# Designing a Nanobody Against a Bacillota VOC Family Protein

The target was a VOC family protein from Bacillota, possibly a single domain of it: MYQTITTNIMVLSVEETIQFYEEKLGFERILTVPEEGEHFVFAIMKKDNVSIMLQEKQSLIEEYKTLETNHIKPMFTLFITVDNVEKLYEELKDNVEIAKELHQTFYGKPEFAIFDNNQNILTISC

The starting nanobody, numbered sequentially along its chain, was: QVQLVESGGGLVQAGGTLKLSCAASGSIEDLLEMAWYRQAPGKQRELVASIVINFFKYYADSVKGRFTISKDNAENTLYLRMNSLKPEDTAVYYCKARDLSDKKDETYWGQGTQVTVSS

Co-folded model of the target and the binder:
């Protein structure tokens, strides 16, 4: 029986990515490795029922050589459902890079998308 | 409550190998992280290696390539295999466990095991 799935995102800087998700999206750091200091290799972030993991590029490539790259270029997007899409759009539109402006989907729901600090696309809908 | 008991320390010559064990008992089912720390005389305790959610492994630069952390979930035992030991690795080695279940953030430490590397 499958139980959970959690993304492990390759990032250039774990500490800068933590700051982005905390300040822009209201995530909370649950755990960092190392636990203290100014440079982190790994982190777990959580907001409500949503969790993500962040791993420094060099550390992740050492674990999986097939991920080696000169430039991080995301090959997936994240789809996040929230209670109030329009409210979140107004909070974010002047503070983050917008990948797709607020619009109605063909099935009638408000939706927009942003880039995080590593160019990952986060699609926000309901 | 979690109890951690380290073993496997000792005296070894430079270039030698040791395997440390940390047996965990008690309420261990929700441990998020287990780790090895070390403290040399006159120095602060430093992280050596950790394993998070039975998934992510970390090594300090000073031990990378020489030390291997592993965990036996059936035995609830954390291991540190130390190869190519150097006099600079001399320290008391401590096992740490961290439990973040259900609004708790509890950290547990073992009493330590001495590792001495002679030149």
């Amino acid at each position: 029986m499958y139980q959970t799935i959690t993304t492990n995102i390759m990032v250039l800087s774990v500490e800068e990515t933590i700051q982005f998700y905390e300040e822009k999206l209201g995530f909370e750091r649950i755990l960092t490795v190392p636990e203290e200091g100014e440079h982190f290799v790994f982190a777990i972030m959580k907001k409500d029922n949503v969790s993500i993991m962040l791993q420094e590029k060099q550390s992740l490539i050492e674990e999986y050589k097939t991920l080696e790259t000169n430039h991080i270029k995301p090959m997936f997007t994240l789809f996040i459902t929230v209670d109030n899409v329009e409210k979140l759009y107004e909070e974010l539109k002047d503070n983050v890079e917008i990948a797709k402006e607020l619009h109605q989907t063909f099935y009638g729901k408000p939706e927009f998308a942003i880039f995080d600090n590593n160019q990952n696309i986060l699609t926000i809908s309901c | 409550q979690v109890q951690l008991v380290e073993s496997g320390g000792g005296l070894v010559q430079a270039g030698g190998t040791l395997k440390l064990s940390c047996a965990a008992s008690g309420s261990i089912e929700d441990l998020l992280e287990m780790a090895w720390y070390r403290q040399a005389p006159g120095k602060q305790r430093e992280l050596v290696a950790s394993i998070v959610i039975n998934f992510f492994k970390y090594y300090a630069d000073s031990v990378k390539g020489r030390f291997t952390i592993s965990k036996d979930n059936a035995e609830n035992t954390l291991y540190l295999r130390m190869n190519s030991l150097k006099p600079e690795d001399t320290a008391v080695y401590y096992c740490k466990a961290r439990d973040l279940s259900d609004k708790k953030d509890e950290t547990y430490w073992g009493q330590g095991t001495q590792v001495t590397v002679s030149s």

Every structure and outcome described here was computed, and none has been confirmed by experiment.

## CDR2 and the target's strands

The first candidate changed phenylalanine 56 to glutamate and arginine 98 to tyrosine. The model predicted greatly impaired binding, and the starting design remained the current lead. Phe56, in CDR2, had rested against Val33, Val41, Phe42 and Gln55 on the target's strands, while Arg98, in CDR3, had formed a salt bridge with the target's Glu35. The candidate had no reliable docked position. Putting a charge on a mostly nonpolar patch and removing an ion pair were both plausible causes.

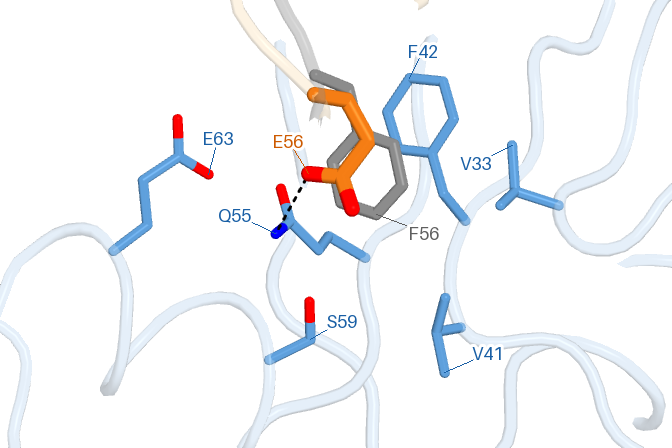
Phenylalanine 56 to glutamate near the target's Val33, Val41, Phe42 and Gln55, with the old side chain gray, the new one orange and target residues blue. These views use one predicted model apiece and draw its polar contacts as dashes; some don't hold up in repeat predictions, and the text doesn't count them.

The second candidate changed phenylalanine 56 to histidine and tyrosine 58 to histidine. The predicted effect on binding was strongly negative. Both original CDR2 rings had covered the target's Val33 and Val41, and without them the model could not place the nanobody with confidence. Histidine is aromatic but smaller and more polar, so it probably made a poor cover for the valines at one or both positions.

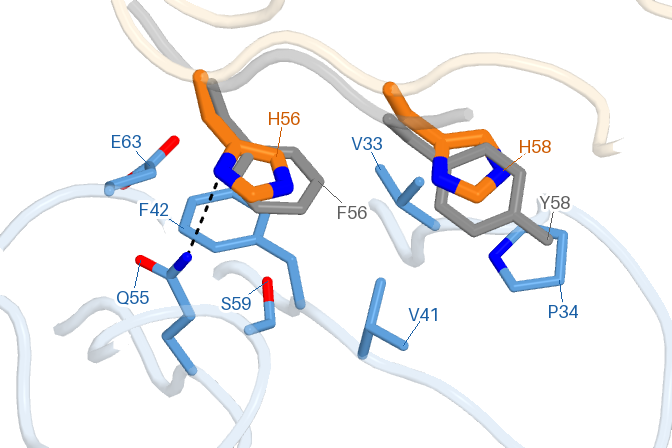
Phenylalanine 56 and tyrosine 58, each to histidine, near the target's Val33, Pro34, Val41 and Phe42.

The next candidate changed tyrosine 58 to methionine and arginine 98 to histidine. Judged against the current lead, the effect was a large reduction in predicted binding. No dependable complex emerged. Methionine lacks the flat ring that had lain on the target's valines, and histidine, short and mostly uncharged, is a weak substitute for arginine opposite the target's Glu35. Either loss could have been responsible.

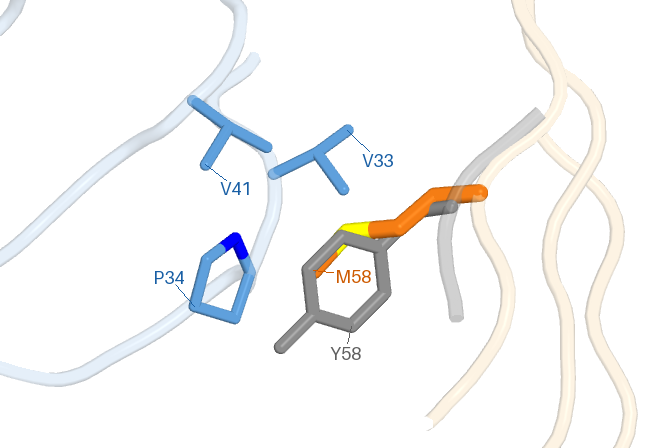
Tyrosine 58 to methionine beside the target's Val33, Pro34 and Val41.

Serine 50 to asparagine and valine 52 to tyrosine, both in CDR2, followed. The model indicated much poorer binding. Ser50 had only grazed the target's Val33, and Val52 had packed against its Leu31. Both replacements were larger and may have crowded the interface, although the pose was too uncertain to show this.

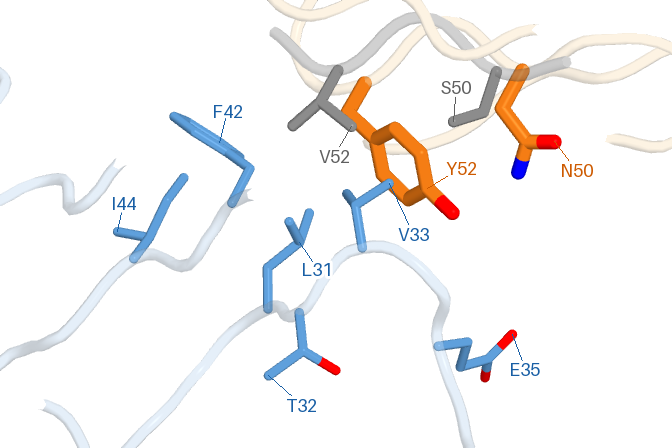
Serine 50 to asparagine and valine 52 to tyrosine near the target's Leu31, Val33, Phe42 and Ile44.

## Contacts from CDR3 and CDR2

In CDR3, a candidate changed leucine 100 to threonine. Its computed effect on binding was essentially neutral, and it was not carried forward. Leu100 had packed against the target's Leu31, whereas the shorter, more polar threonine made no persistent contact. The binder's Arg98 also lost its salt bridge to Glu35 and gained a hydrogen bond to the target backbone at Ile30. Either the leucine contact mattered little or the new bond offset the losses.

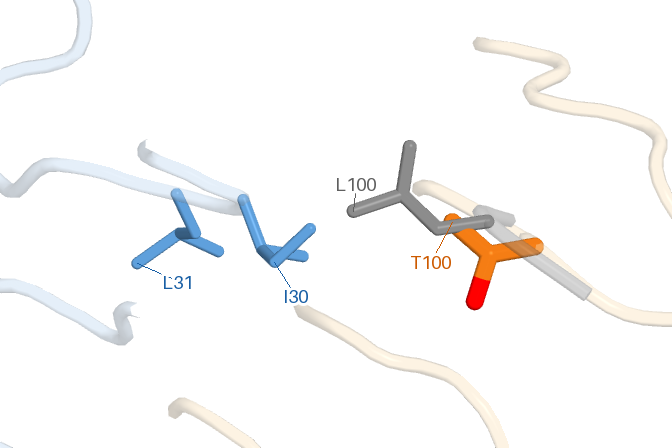
Leucine 100 to threonine beside the target's Ile30 and Leu31.

Another candidate changed phenylalanine 55 to leucine in CDR2. Relative to the current lead, predicted binding was reduced. The ring had contacted the target's Asn8, Phe42 and Met53, but leucine only brushed Met53 and Glu63. In this setting, leucine apparently kept the nonpolar character without reproducing the ring's fit.

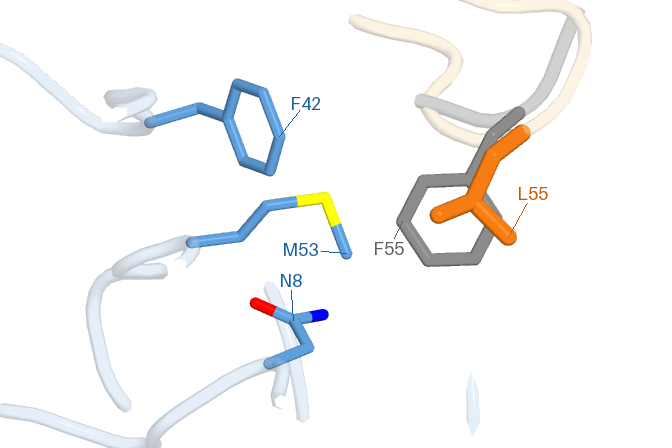
Phenylalanine 55 to leucine near the target's Asn8, Phe42 and Met53.

Tyrosine 58 to aspartate was then tried alone. The model predicted severely impaired binding. The ring that had covered the target's Val33 and Val41 was gone, and no convincing pose remained. Aspartate is short and costly to strip of water, which probably made it unsuitable for this nonpolar surface.

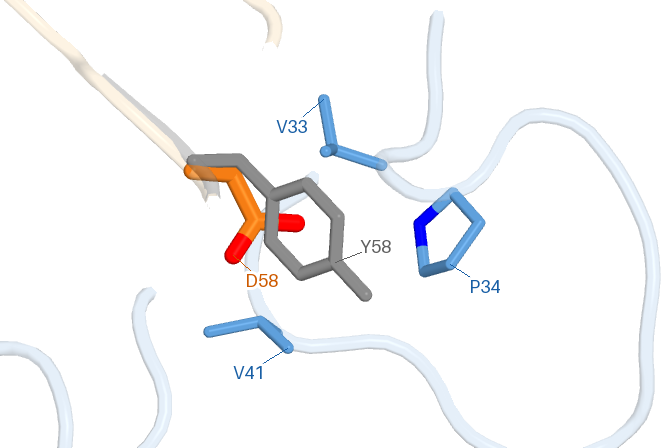
Tyrosine 58 to aspartate, laid onto the earlier design's pose, beside the target's Val33, Pro34 and Val41.

The following candidate combined phenylalanine 55 to glycine with phenylalanine 56 to aspartate. The expected effect on binding was sharply negative. These neighboring rings had both touched the target's Phe42 and together had spanned the surface from Val33 to Met53. With one side chain removed and the other made acidic, the model found no settled arrangement. The cost could not be divided between the edits.

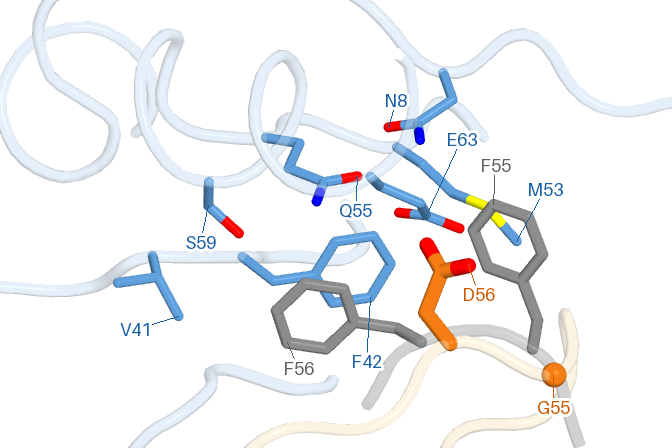
Phenylalanine 55 to glycine and phenylalanine 56 to aspartate near the target's Asn8, Val41, Phe42 and Met53.

Next came valine 52 to leucine. Measured against the current lead's prediction, the effect was a steep reduction in modelled binding. Valine had packed against the target's Leu31, but the leucine variant could not be docked reliably. The edit preserved hydrophobicity while adding a carbon and moving the branch point, which suggested a site with strict limits on size or shape.

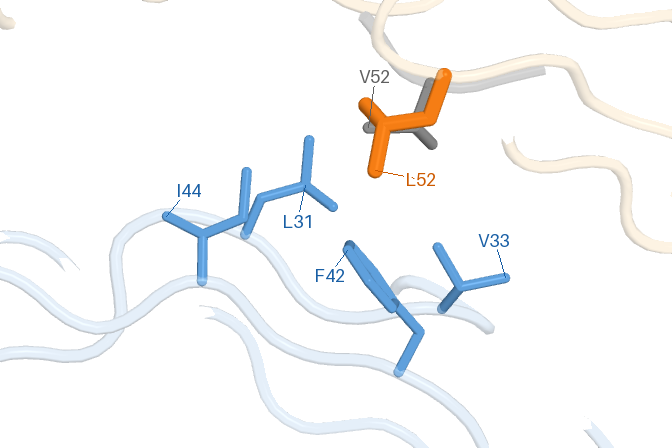
Valine 52 to leucine among the target's Leu31, Val33, Phe42 and Ile44.

A further candidate changed isoleucine 53 to glutamine and phenylalanine 56 to threonine. The model indicated far weaker binding. Ile53, in CDR2, had lain against the target's Ile44, and Phe56 against the patch around Val41 and Phe42. Both edits made a hydrophobic contact residue more polar, which may explain why no trustworthy pose was found.

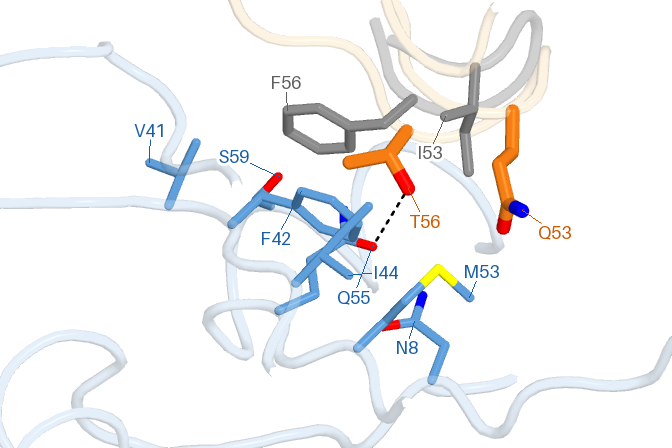
Isoleucine 53 to glutamine and phenylalanine 56 to threonine near the target's Val41, Phe42, Ile44 and Met53.

## The surface around the target's Leu31

Leucine 100 to isoleucine was the next edit. Its predicted effect on binding was about neutral, so the starting design stayed the current lead. Isoleucine kept the contact with the target's Leu31 and also reached Ile30. Together with the threonine result, this suggested that position 100 was tolerant and that extra contact there did not necessarily help.

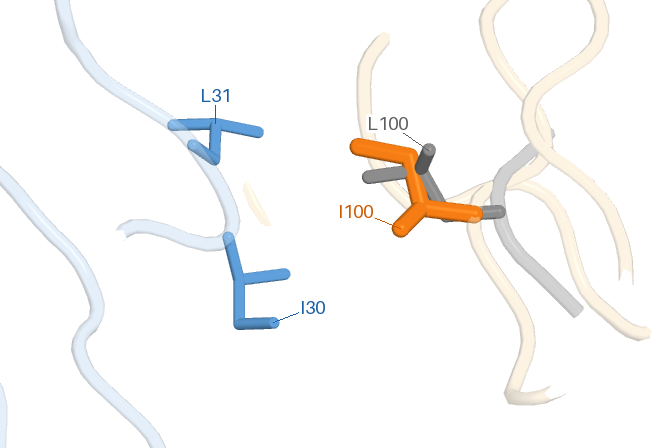
Leucine 100 to isoleucine beside the target's Ile30 and Leu31.

In CDR1, a candidate changed glutamate 33 to leucine. Compared with the current lead, the effect was an improvement in predicted binding, and this candidate became the current lead. Glutamate had scarcely reached the target's Leu31, whereas leucine packed against both Leu31 and Glu35. The binder's framework Tyr37 gained a hydrogen bond to Glu35, and its Tyr58 gained contact with the target's Pro34. The edit probably helped by supplying a nonpolar partner for Leu31 while removing a negative charge near an acidic loop.

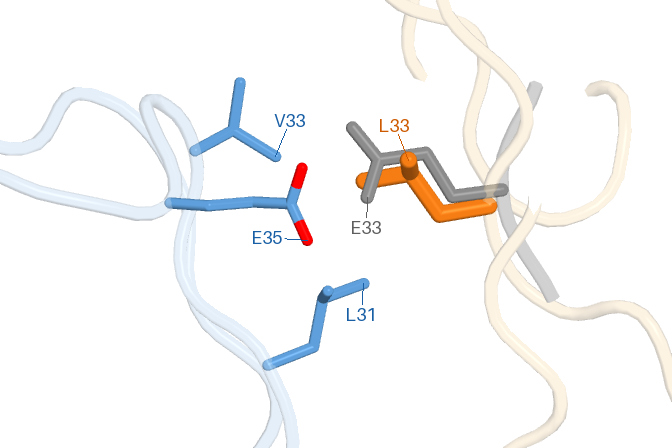
Glutamate 33 to leucine near the target's Leu31, Val33 and Glu35.

On that background, the next candidate changed phenylalanine 55 to glycine and leucine 100 to tyrosine. The model predicted improved binding, and both edits were carried forward in the current lead. Gly55 gave up the ring's contacts with the target's Asn8, Phe42 and Met53. Leu100 had by then been touching the target's Ile30 and Leu31, while Tyr100 packed only on Ile30. The binder's Tyr37 moved its hydrogen bond from Glu35 to Glu36 and packed against that residue, and Arg98 gained a hydrogen bond to the backbone of Ile30.

Neither edit could be credited alone. Glycine may have let CDR2 settle in a way that leucine at position 55 had not, or tyrosine may have compensated for the missing ring. In either case, Phe55 was dispensable in this combination.

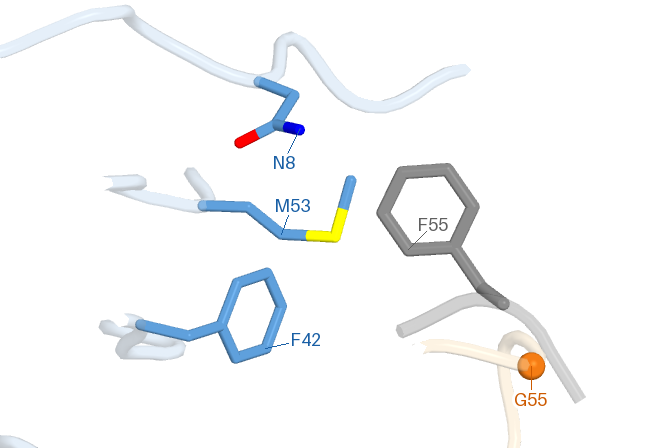
Phenylalanine 55 to glycine near the target's Asn8, Phe42 and Met53.

Valine 52 to arginine was then paired with tyrosine 100 to phenylalanine. The computed effect on binding was strongly negative, and the current lead was kept. Val52 had been packed against the target's Leu31 and Phe42, and Tyr100 against Ile30. The candidate's placement was uncertain. A long, charged residue at position 52 was the likelier cause, given the earlier leucine result, though loss of the tyrosine hydroxyl was not tested separately.

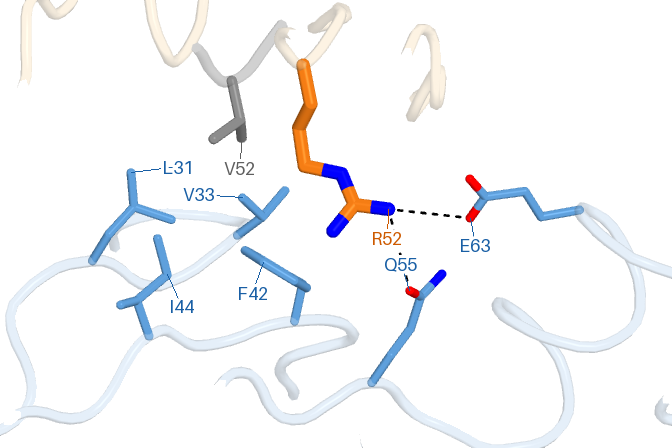
Valine 52 to arginine near the target's Leu31, Val33, Phe42 and Ile44.

## The patch around the target's Pro34

A candidate changed tyrosine 58 to serine. Against the current lead, the effect was a large drop in predicted binding. Tyrosine had covered the target's Val33, Pro34 and Val41, but serine made only glancing contact with Val33. In the framework, Tyr37 lost its hold on the target's Glu36, and Leu47 lost Pro34. A new contact between the binder's Asn54 and the target's Met53 evidently did not compensate. The ring seemed to support neighboring contacts as well as its own.

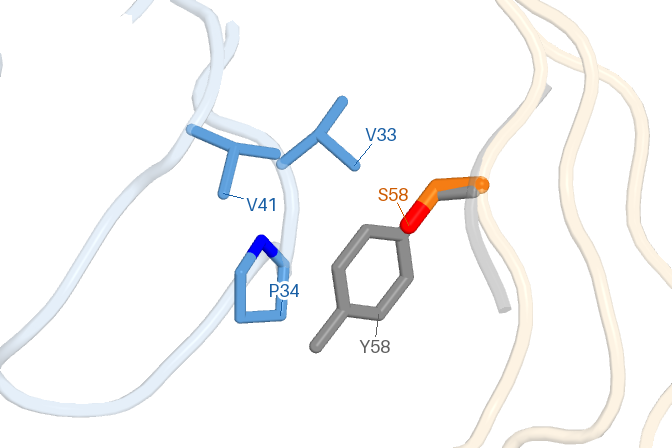
Tyrosine 58 to serine beside the target's Val33, Pro34 and Val41.

Tyrosine 58 to isoleucine was also tried. The model again predicted greatly impaired binding. Isoleucine packed on the target's Val33 but missed Pro34 and Val41. The same framework contacts were lost, although the binder's Tyr37 bonded to Glu35 instead and Asn54 again met Met53. Hydrophobicity alone thus appeared insufficient without the breadth of the tyrosine ring.

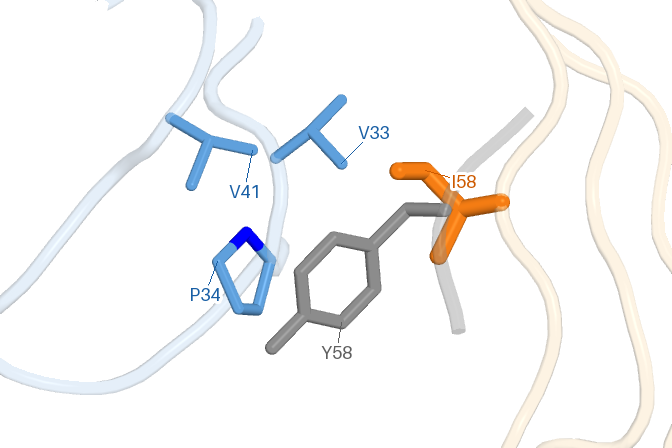
Tyrosine 58 to isoleucine beside the target's Val33, Pro34 and Val41.

## The assembled interface

The best design carried glutamate 33 to leucine, phenylalanine 55 to glycine and leucine 100 to tyrosine. It was predicted to bind far better than the starting design, with a confidently modelled interface.

Its sequence was: QVQLVESGGGLVQAGGTLKLSCAASGSIEDLLLMAWYRQAPGKQRELVASIVINGFKYYADSVKGRFTISKDNAENTLYLRMNSLKPEDTAVYYCKARDYSDKKDETYWGQGTQVTVSS

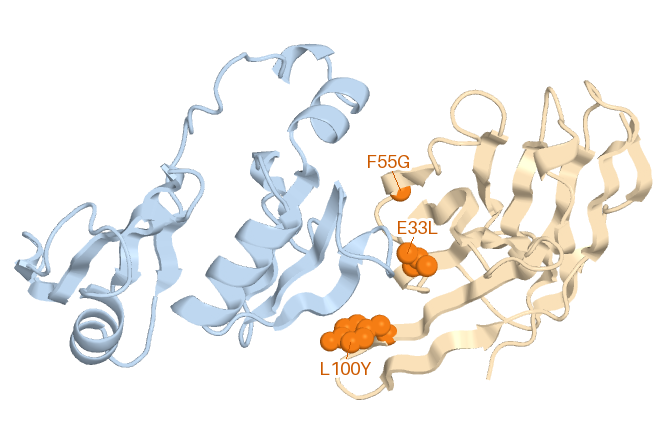
The whole final complex, with the target pale blue, the binder pale orange and side chains that differ from the start as orange spheres.

The predictions favored broad aromatic cover for the target's strands, with the binder's Phe56 on Val33, Val41, Phe42 and Gln55 and its Tyr58 on Val33, Pro34 and Val41. The evidence was firmest for Tyr58, since Phe56 was never edited alone. Around the target's Leu31, they favored a compact valine at binder position 52 and leucine at 33, accompanied by Leu32. Position 100 was more permissive, and Gly55 was favored only as tested, together with Tyr100 and Leu33.

Complementary polar groups bordered this core. The binder's Lys96 paired with the target's Glu35 and Glu36, Arg98 with Glu35 and the Ile30 backbone, Lys64 with Glu62, and Asp102 with Lys46. In the framework, Tyr37 bonded to Glu36 and Leu47 packed on Pro34. These contacts were not tested individually.

The predictions argued against enlarging position 52, putting small, polar or aliphatic residues in place of the rings at 56 and 58, or keeping an acid at position 33. Overall, they favored closely fitted nonpolar side chains over the strands, with positive charges and hydrogen bond donors facing the acidic loop.